Designing a nanobody against the sulfur carrier ThiS

The site on ThiS, a thiamine biosynthesis protein from Alphaproteobacteria, posed a mixed chemical problem. A binder had to shield exposed nonpolar side chains, including adjacent phenylalanines near the C-terminus, while accommodating nearby charges and backbone groups that would otherwise hydrogen-bond with water.

Target sequence: MFKKICIVNGNEFQINQTEFHLEDLVDKFMEDKNIKVAVAVNNKLVVKSEWKKKKIFNGDIIEIVQPFFGG

Starting nanobody sequence: QVQLVESGGGVVQAGGSLRLSCAASGSIDSIKAMAWYRQAPGNVRRLVAAISTSDGRTNYEDSVRGRFTISRDNAENTVSLQMNSLKPEDTAIYYCNVQTGSSSTGVAYLSWGQGTQVTVSS

Computed backbone of the complex, before any changes:
């Protein structure tokens, strides 16, 4: 059984699922889902409309941060 | 790829001032916005201030508004954060961050500096 780990804001996060998408990760990480965030995977920004379909792989580096300008 | 180097951190008494600088190098023509974030011990990294390279629009976190000023030097691709009336709660590692993008592809990237420590003693 392969151990899958991604890095979220500098911390290791273990992935136990066969398919794990960015939306799932953001949902687990966010305390308040009404707060807007900018999300990057391996330094590339991923727009919210793509979070559900963006697969997360072993070794991916995810940054979940406040956006530069509010909405 | 853009490289970022922060400077200006240090230890200061409450009520004092510091000026942080972040110099960008590399593929600097692609920079669309520059920002400062900070991370206090045990907390997440939070936005402090941002500035757009196209129109100079700024954004500040509420807790620093009126005390901190973000500014950019176009000629040197340097972003600065003037921090006045510092409080112990401003103690954190301050990170420079830039958003880059290609106008032809619309793809955007983030690049981070290594961070500079700011410590405000009472």
């Amino acid at each position: 059984m392969f151990k899958k780990i991604c890095i979220v804001n500098g911390n290791e996060f273990q992935i136990n699922q066969t398919e794990f998408h960015l939306e799932d990760l953001v949902d687990k990480f966010m305390e308040d889902k009404n707060i807007k965030v900018a999300v990057a995977v391996n330094n590339k920004l991923v727009v919210k409309s793509e979070w559900k379909k963006k697969k997360i792989f072993n070794g991916d580096i995810i940054e979940i941060v406040q956006p530069f300008f509010g909405g | 790829q853009v490289q970022l180097v922060e400077s200006g951190g240090g230890v200061v008494q409450a009520g004092g001032s510091l000026r942080l600088s972040c110099a960008a190098s590399g593929s600097i023509d692609s920079i669309k916005a520059m920002a400062w974030y900070r991370q206090a011990p045990g907390n997440v990294r939070r936005l402090v201030a941002a500035i757009s390279t196209s129109d100079g629009r700024t954004n500040y976190e509420d807790s620093v508004r009126g005390r901190f000023t973000i500014s950019r030097d176009n000629a040197e691709n340097t972003v600065s954060l003037q921090m006045n009336s510092l409080k112990p709660e401003d103690t954190a590692i301050y990170y420079c961050n830039v958003q880059t993008g290609s106008s032809s592809t619309g793809v955007a990237y983030l690049s981070w500096g290594q961070g500079t420590q700011v410590t405000v003693s009472s």

Residues are numbered sequentially along each chain, not by an antibody scheme. All structures and binding outcomes here were computed predictions, and none was measured.

In the starting model, the target's Phe68 lay among side chains from the nanobody's framework and all three binding loops, and its Phe69 rested against CDR2. The binder's CDR3 ran alongside target Asn43, Lys44 and Leu45. Each round made substitutions in the running best, initially this starting design.

Round 1. When Tyr109Ser was put into the binder, predicted affinity fell. The CDR3 tyrosine had lain against target Asn43 and Lys44, whereas the serine variant could not be placed reliably on the target. Serine keeps a hydroxyl but loses the ring, which suggested that the broad aromatic surface mattered. The starting design was retained.

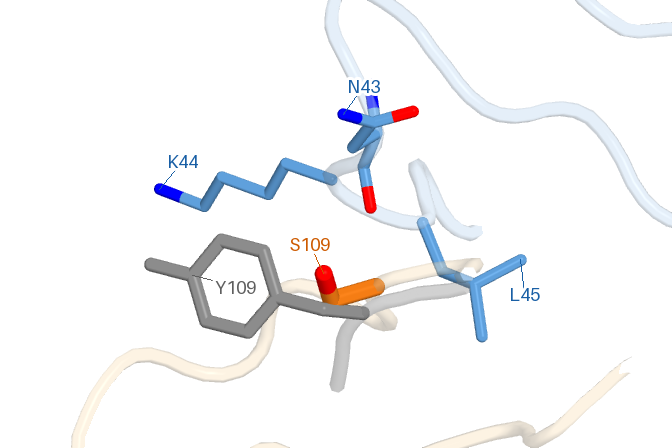
Tyr109Ser laid onto the earlier pose beside target Asn43, Lys44 and Leu45, with the old side chain gray, the new one orange and target residues blue. Here and below, any dashes link polar atoms that lie close in one sampled model; the text goes by what most predictions agree on, which may be fewer bonds.

Round 2. The variant carrying Thr58Leu and Gln99Val was predicted to associate about as readily as the running best. Position 58 in CDR2 only grazed target Phe69 with either side chain. In CDR3, the shorter valine kept glutamine's contact with target Phe68 but no longer reached Leu45. Neither substitution was carried forward.

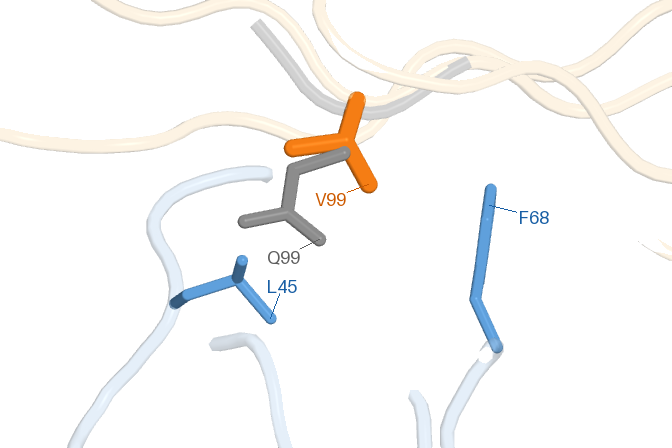
Gln99Val with target Leu45 and Phe68.

Round 3. With Arg57Trp, modeled binding came out weaker than for the running best. The CDR2 arginine had rested on target Phe69, and no dependable binding geometry emerged with tryptophan. A flexible, cationic side chain can settle along an aromatic face, which the rigid indole perhaps could not do here. Arginine stayed.

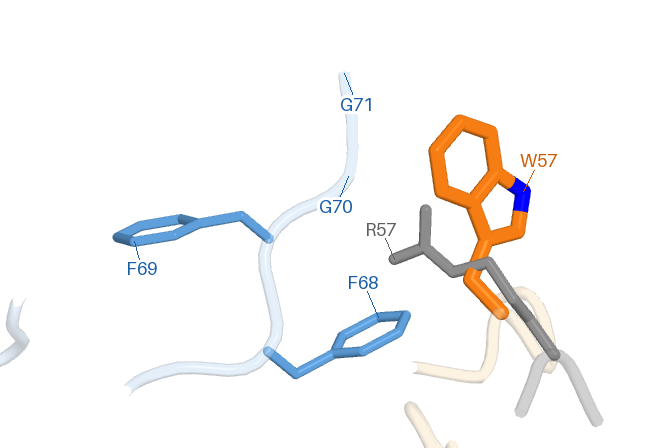
Arg57Trp with target Phe68, Phe69, Gly70 and Gly71.

Round 4. Ile28Thr and Ser54Arg together left predicted binding essentially unchanged. Neither position, in CDR1 and CDR2 respectively, made lasting contact with the target before or after, so the added polarity and charge probably faced solvent. The pair was set aside.

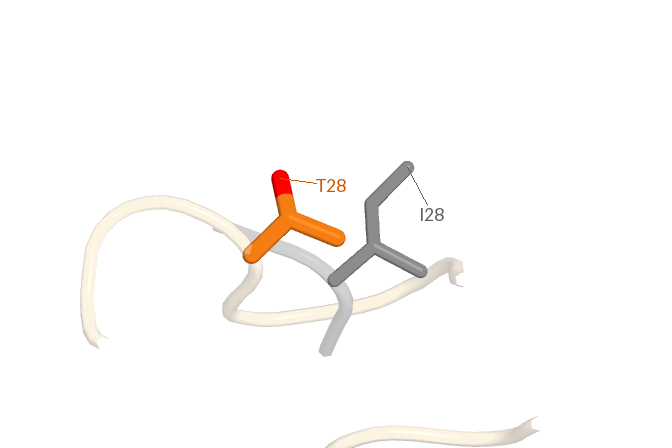
Ile28Thr, with no target residue near enough to be drawn.

Round 5. The variant with Met34Gly and Ala108Gln was a better predicted binder than the running best, and replaced it. Position 34 in CDR1 still only brushed target Phe68. In CDR3, Gln108 kept alanine's packing and main-chain hydrogen bond with target Leu45. The longer side chain may have covered that leucine more fully, but the unchanged contacts neither explained the gain nor assigned it to one substitution.

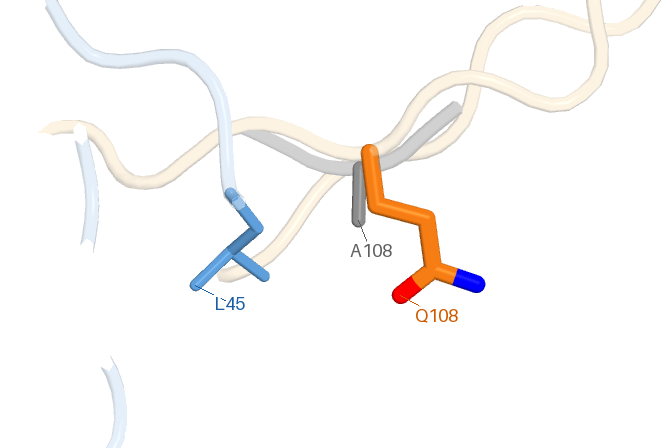
Ala108Gln with target Leu45.

Round 6. When Thr58Tyr and Gln108Trp were introduced, computed affinity dropped. Tyr58 remained marginal to target Phe69, and Trp108 preserved both the packing and the backbone bond with target Leu45. The larger rings thus found no new partners, although the contacts did not reveal why binding should suffer. The round 5 design stood.

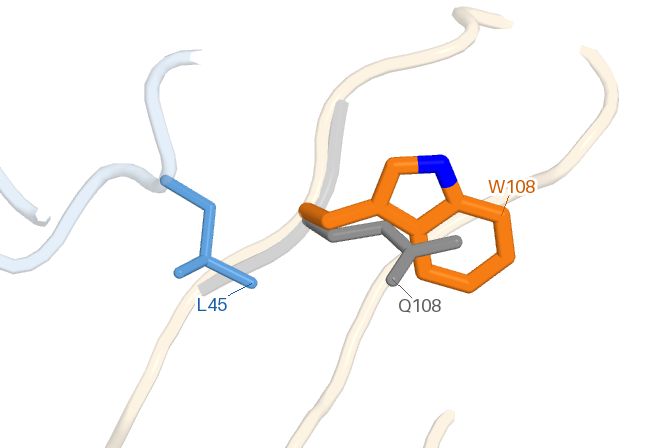
Gln108Trp with target Leu45.

Round 7. The variant bearing Ala33Val and Tyr109Arg was predicted to associate far less readily than the running best, and was discarded. The binder's Ala33 had touched target Phe68, and its Tyr109 had covered target Asn43 and Lys44; the variant had no well-defined placement. Valine may have crowded the phenylalanine, or arginine may have been repelled by the lysine.

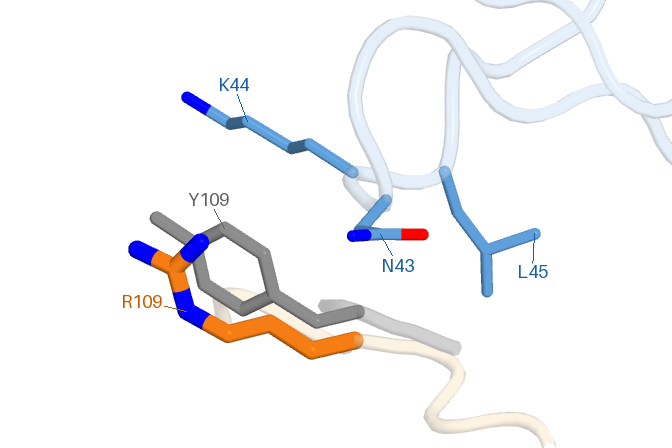
Tyr109Arg with target Asn43, Lys44 and Leu45.

Round 8. With Ile51Thr, predicted binding came out much weaker, and the complex could not be modeled with confidence. The isoleucine had scarcely met target Phe69, so lost contact was an unlikely cause. This position usually points into a nanobody's core, and a smaller, polar residue may have unsettled CDR2. Isoleucine was kept.

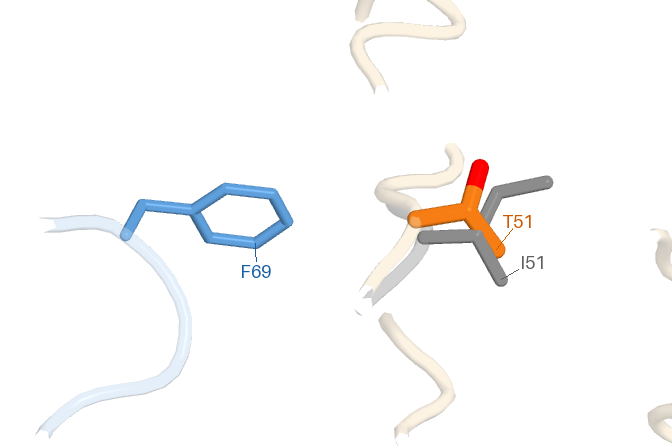
Ile51Thr laid onto the earlier pose near target Phe69.

Round 9. Gln99Ile and Leu110Phe made for a better predicted binder, which became the running best. Ile99 met target Leu45 and Phe68 as glutamine had, now with a wholly nonpolar side chain. Further along CDR3, Leu110 had contacted target Leu45 and Phe68, while Phe110 spanned Ala40, Leu45 and Val65 and kept the backbone bond to target Asn43. Fuller coverage of this hydrophobic patch plausibly helped, though the substitutions were not tested separately.

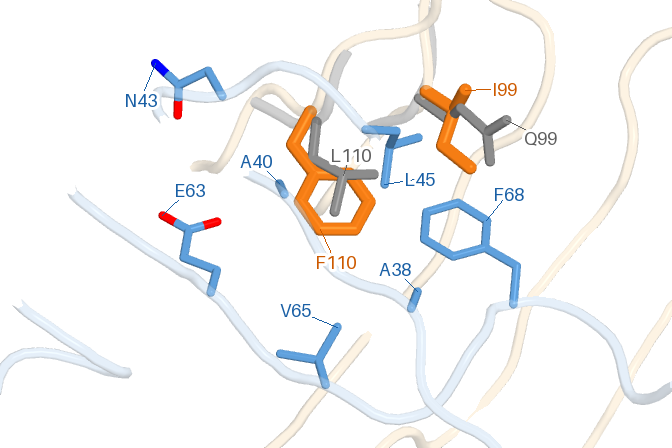
Leu110Phe and Gln99Ile with target Ala38, Ala40, Asn43, Leu45, Glu63, Val65 and Phe68.

Round 10. The variant with Asn59Ser and Phe110Tyr was a far worse predicted binder than the running best, and its position on the target was uncertain. In CDR2, Asn59 had hydrogen-bonded to the backbone of target Phe68 and leaned on Phe69; serine may have been too short to do so. Tyrosine, meanwhile, would have brought a hydroxyl toward the nonpolar patch under the binder's Phe110. Both were dropped.

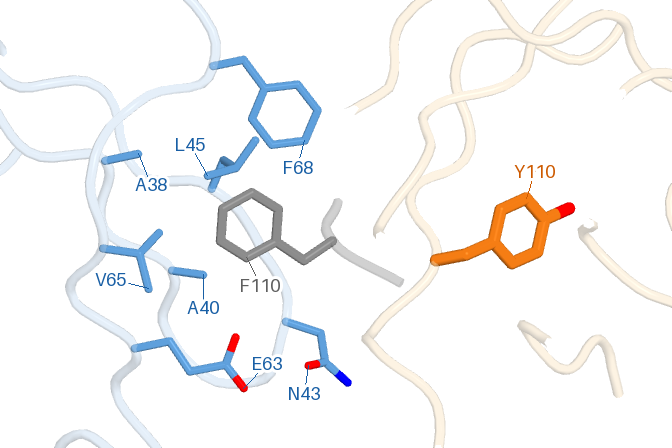
Phe110Tyr laid onto the earlier pose among target Ala38, Ala40, Asn43, Leu45, Glu63, Val65 and Phe68.

Round 11. When Asn59Ser was combined with Ile99Glu, predicted affinity fell sharply, and no reliable complex emerged. Besides risking the binder's Asn59 hydrogen bond, the pair put a carboxylate where isoleucine had met target Leu45 and Phe68, a costly place to strip water from a charge. Ser59 was common to this round and the previous one, but was never tried alone. The round 9 design remained.

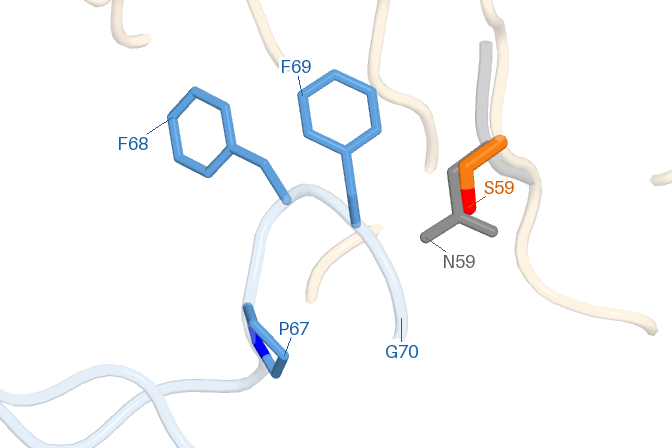
Asn59Ser laid onto the earlier pose beside target Pro67, Phe68, Phe69 and Gly70.

Round 12. The Val107Asn variant was predicted to associate more readily than the running best, and took its place. Both residues lay against target Lys44 from CDR3, and no new hydrogen bond appeared. The gain belonged to this substitution alone, perhaps because an amide suited the lysine's charged, hydrated surroundings better than valine did.

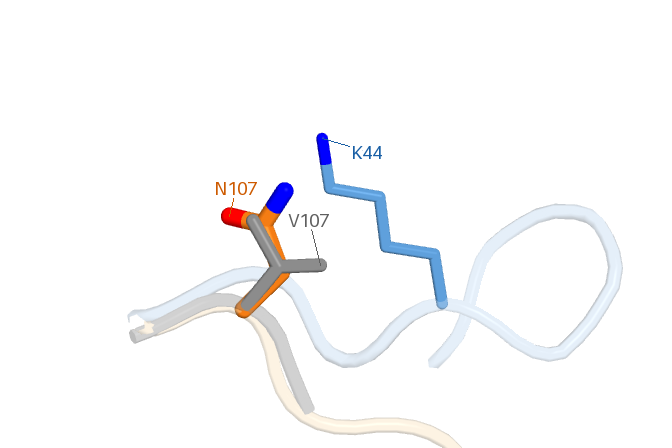
Val107Asn with target Lys44.

Round 13. With Asn97Tyr, computed binding came out far weaker than for the running best. Asn97, at the base of CDR3, had helped line the space around target Phe68, and the tyrosine variant yielded no trustworthy arrangement. The added ring probably competed for room that the target's ring needed. Asparagine was retained.

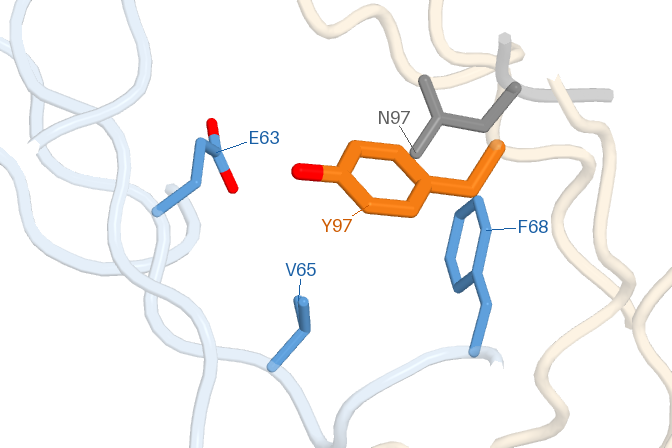
Asn97Tyr with target Glu63, Val65 and Phe68.

Round 14. Gly34Met and Gly101Val made for a better predicted binder, and both were carried forward. The restored methionine only skimmed target Phe68, and position 101 in CDR3 had no persistent target contact either way. The interface offered no explanation, though refilling the core or stiffening the loop might have contributed. Gly34 was evidently not essential to the improved design.

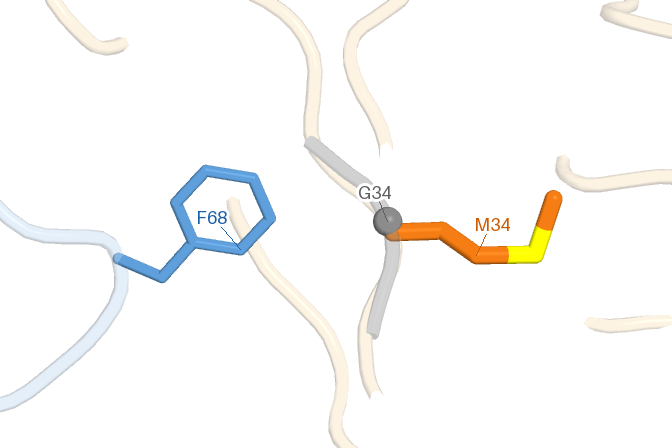
Gly34Met with target Phe68.

Round 15. The variant with Asn107Val and Tyr109Arg was a much worse predicted binder than the running best, and was not kept. Val107 still touched target Lys44, and Arg109 still reached target Asn43 and Lys44. The pair reversed the substitution of round 12 and also replaced a ring with a positive charge beside the lysine. With rounds 1 and 7, this suggested a preference for tyrosine at binder position 109.

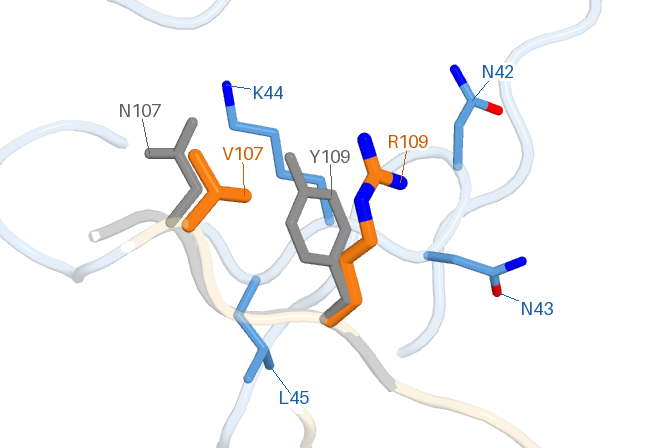
Tyr109Arg and Asn107Val with target Asn42, Asn43, Lys44 and Leu45.

Round 16. When Ser52Gly and Phe110Tyr were put into the binder, predicted affinity fell steeply, and both were rejected. Ser52 in CDR2 had supported target Phe69, which glycine hardly reached. Tyr110 kept all of Phe110's interactions, packing against target Ala40, Leu45, Val65 and, by now, Phe68, with a backbone bond to Asn43. Lost support, a poorly solvated hydroxyl or both could have been responsible.

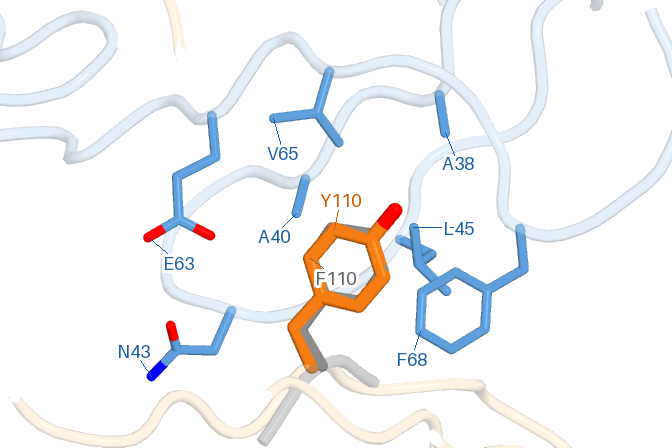
Phe110Tyr with target Ala38, Ala40, Asn43, Leu45, Glu63, Val65 and Phe68.

The best design overall came from round 14 and differed from the start by Gln99Ile, Gly101Val, Val107Asn, Ala108Gln and Leu110Phe, all in CDR3. Its interface was modeled with confidence, and its predicted binding was far stronger than the starting design's.

Final sequence: QVQLVESGGGVVQAGGSLRLSCAASGSIDSIKAMAWYRQAPGNVRRLVAAISTSDGRTNYEDSVRGRFTISRDNAENTVSLQMNSLKPEDTAIYYCNVITVSSSTGNQYFSWGQGTQVTVSS

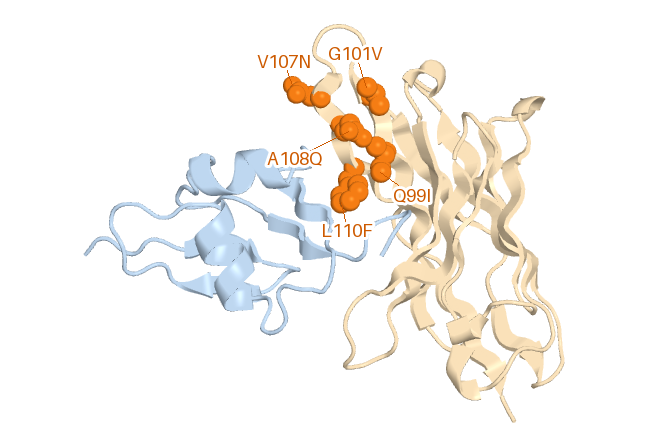
The final complex, with the target pale blue, the binder pale orange and side chains that differ from the start as orange spheres.

For this target, the predictions favored a close-fitting enclosure for its Phe68, formed by the binder's compact Ala33, Ala35, Ala50 and Asn97 together with Tyr37, Leu47, Ile99 and Phe110. The binder's Ser52, Arg57 and Asn59 supported target Phe69, with the Asn59 amide also bonding to the target backbone. Framework Tyr37 and Leu47 hydrogen-bonded to target Gln66, and Trp112 to target Glu63.

Along CDR3, they favored a small polar residue at 107 and tyrosine at 109 beside the target's Lys44, glutamine at 108, and nonpolar side chains at 99 and 110. Positions 108 and 110 also paired through their backbones with target Leu45 and Asn43.

They disfavored large rings at binder positions 57 and 97, serine at 109 and threonine at 51. Val33, Gly52, Tyr58, Ser59, Glu99, Trp108, Arg109 and Tyr110 in the binder also warranted caution, though each was tried only alongside another substitution.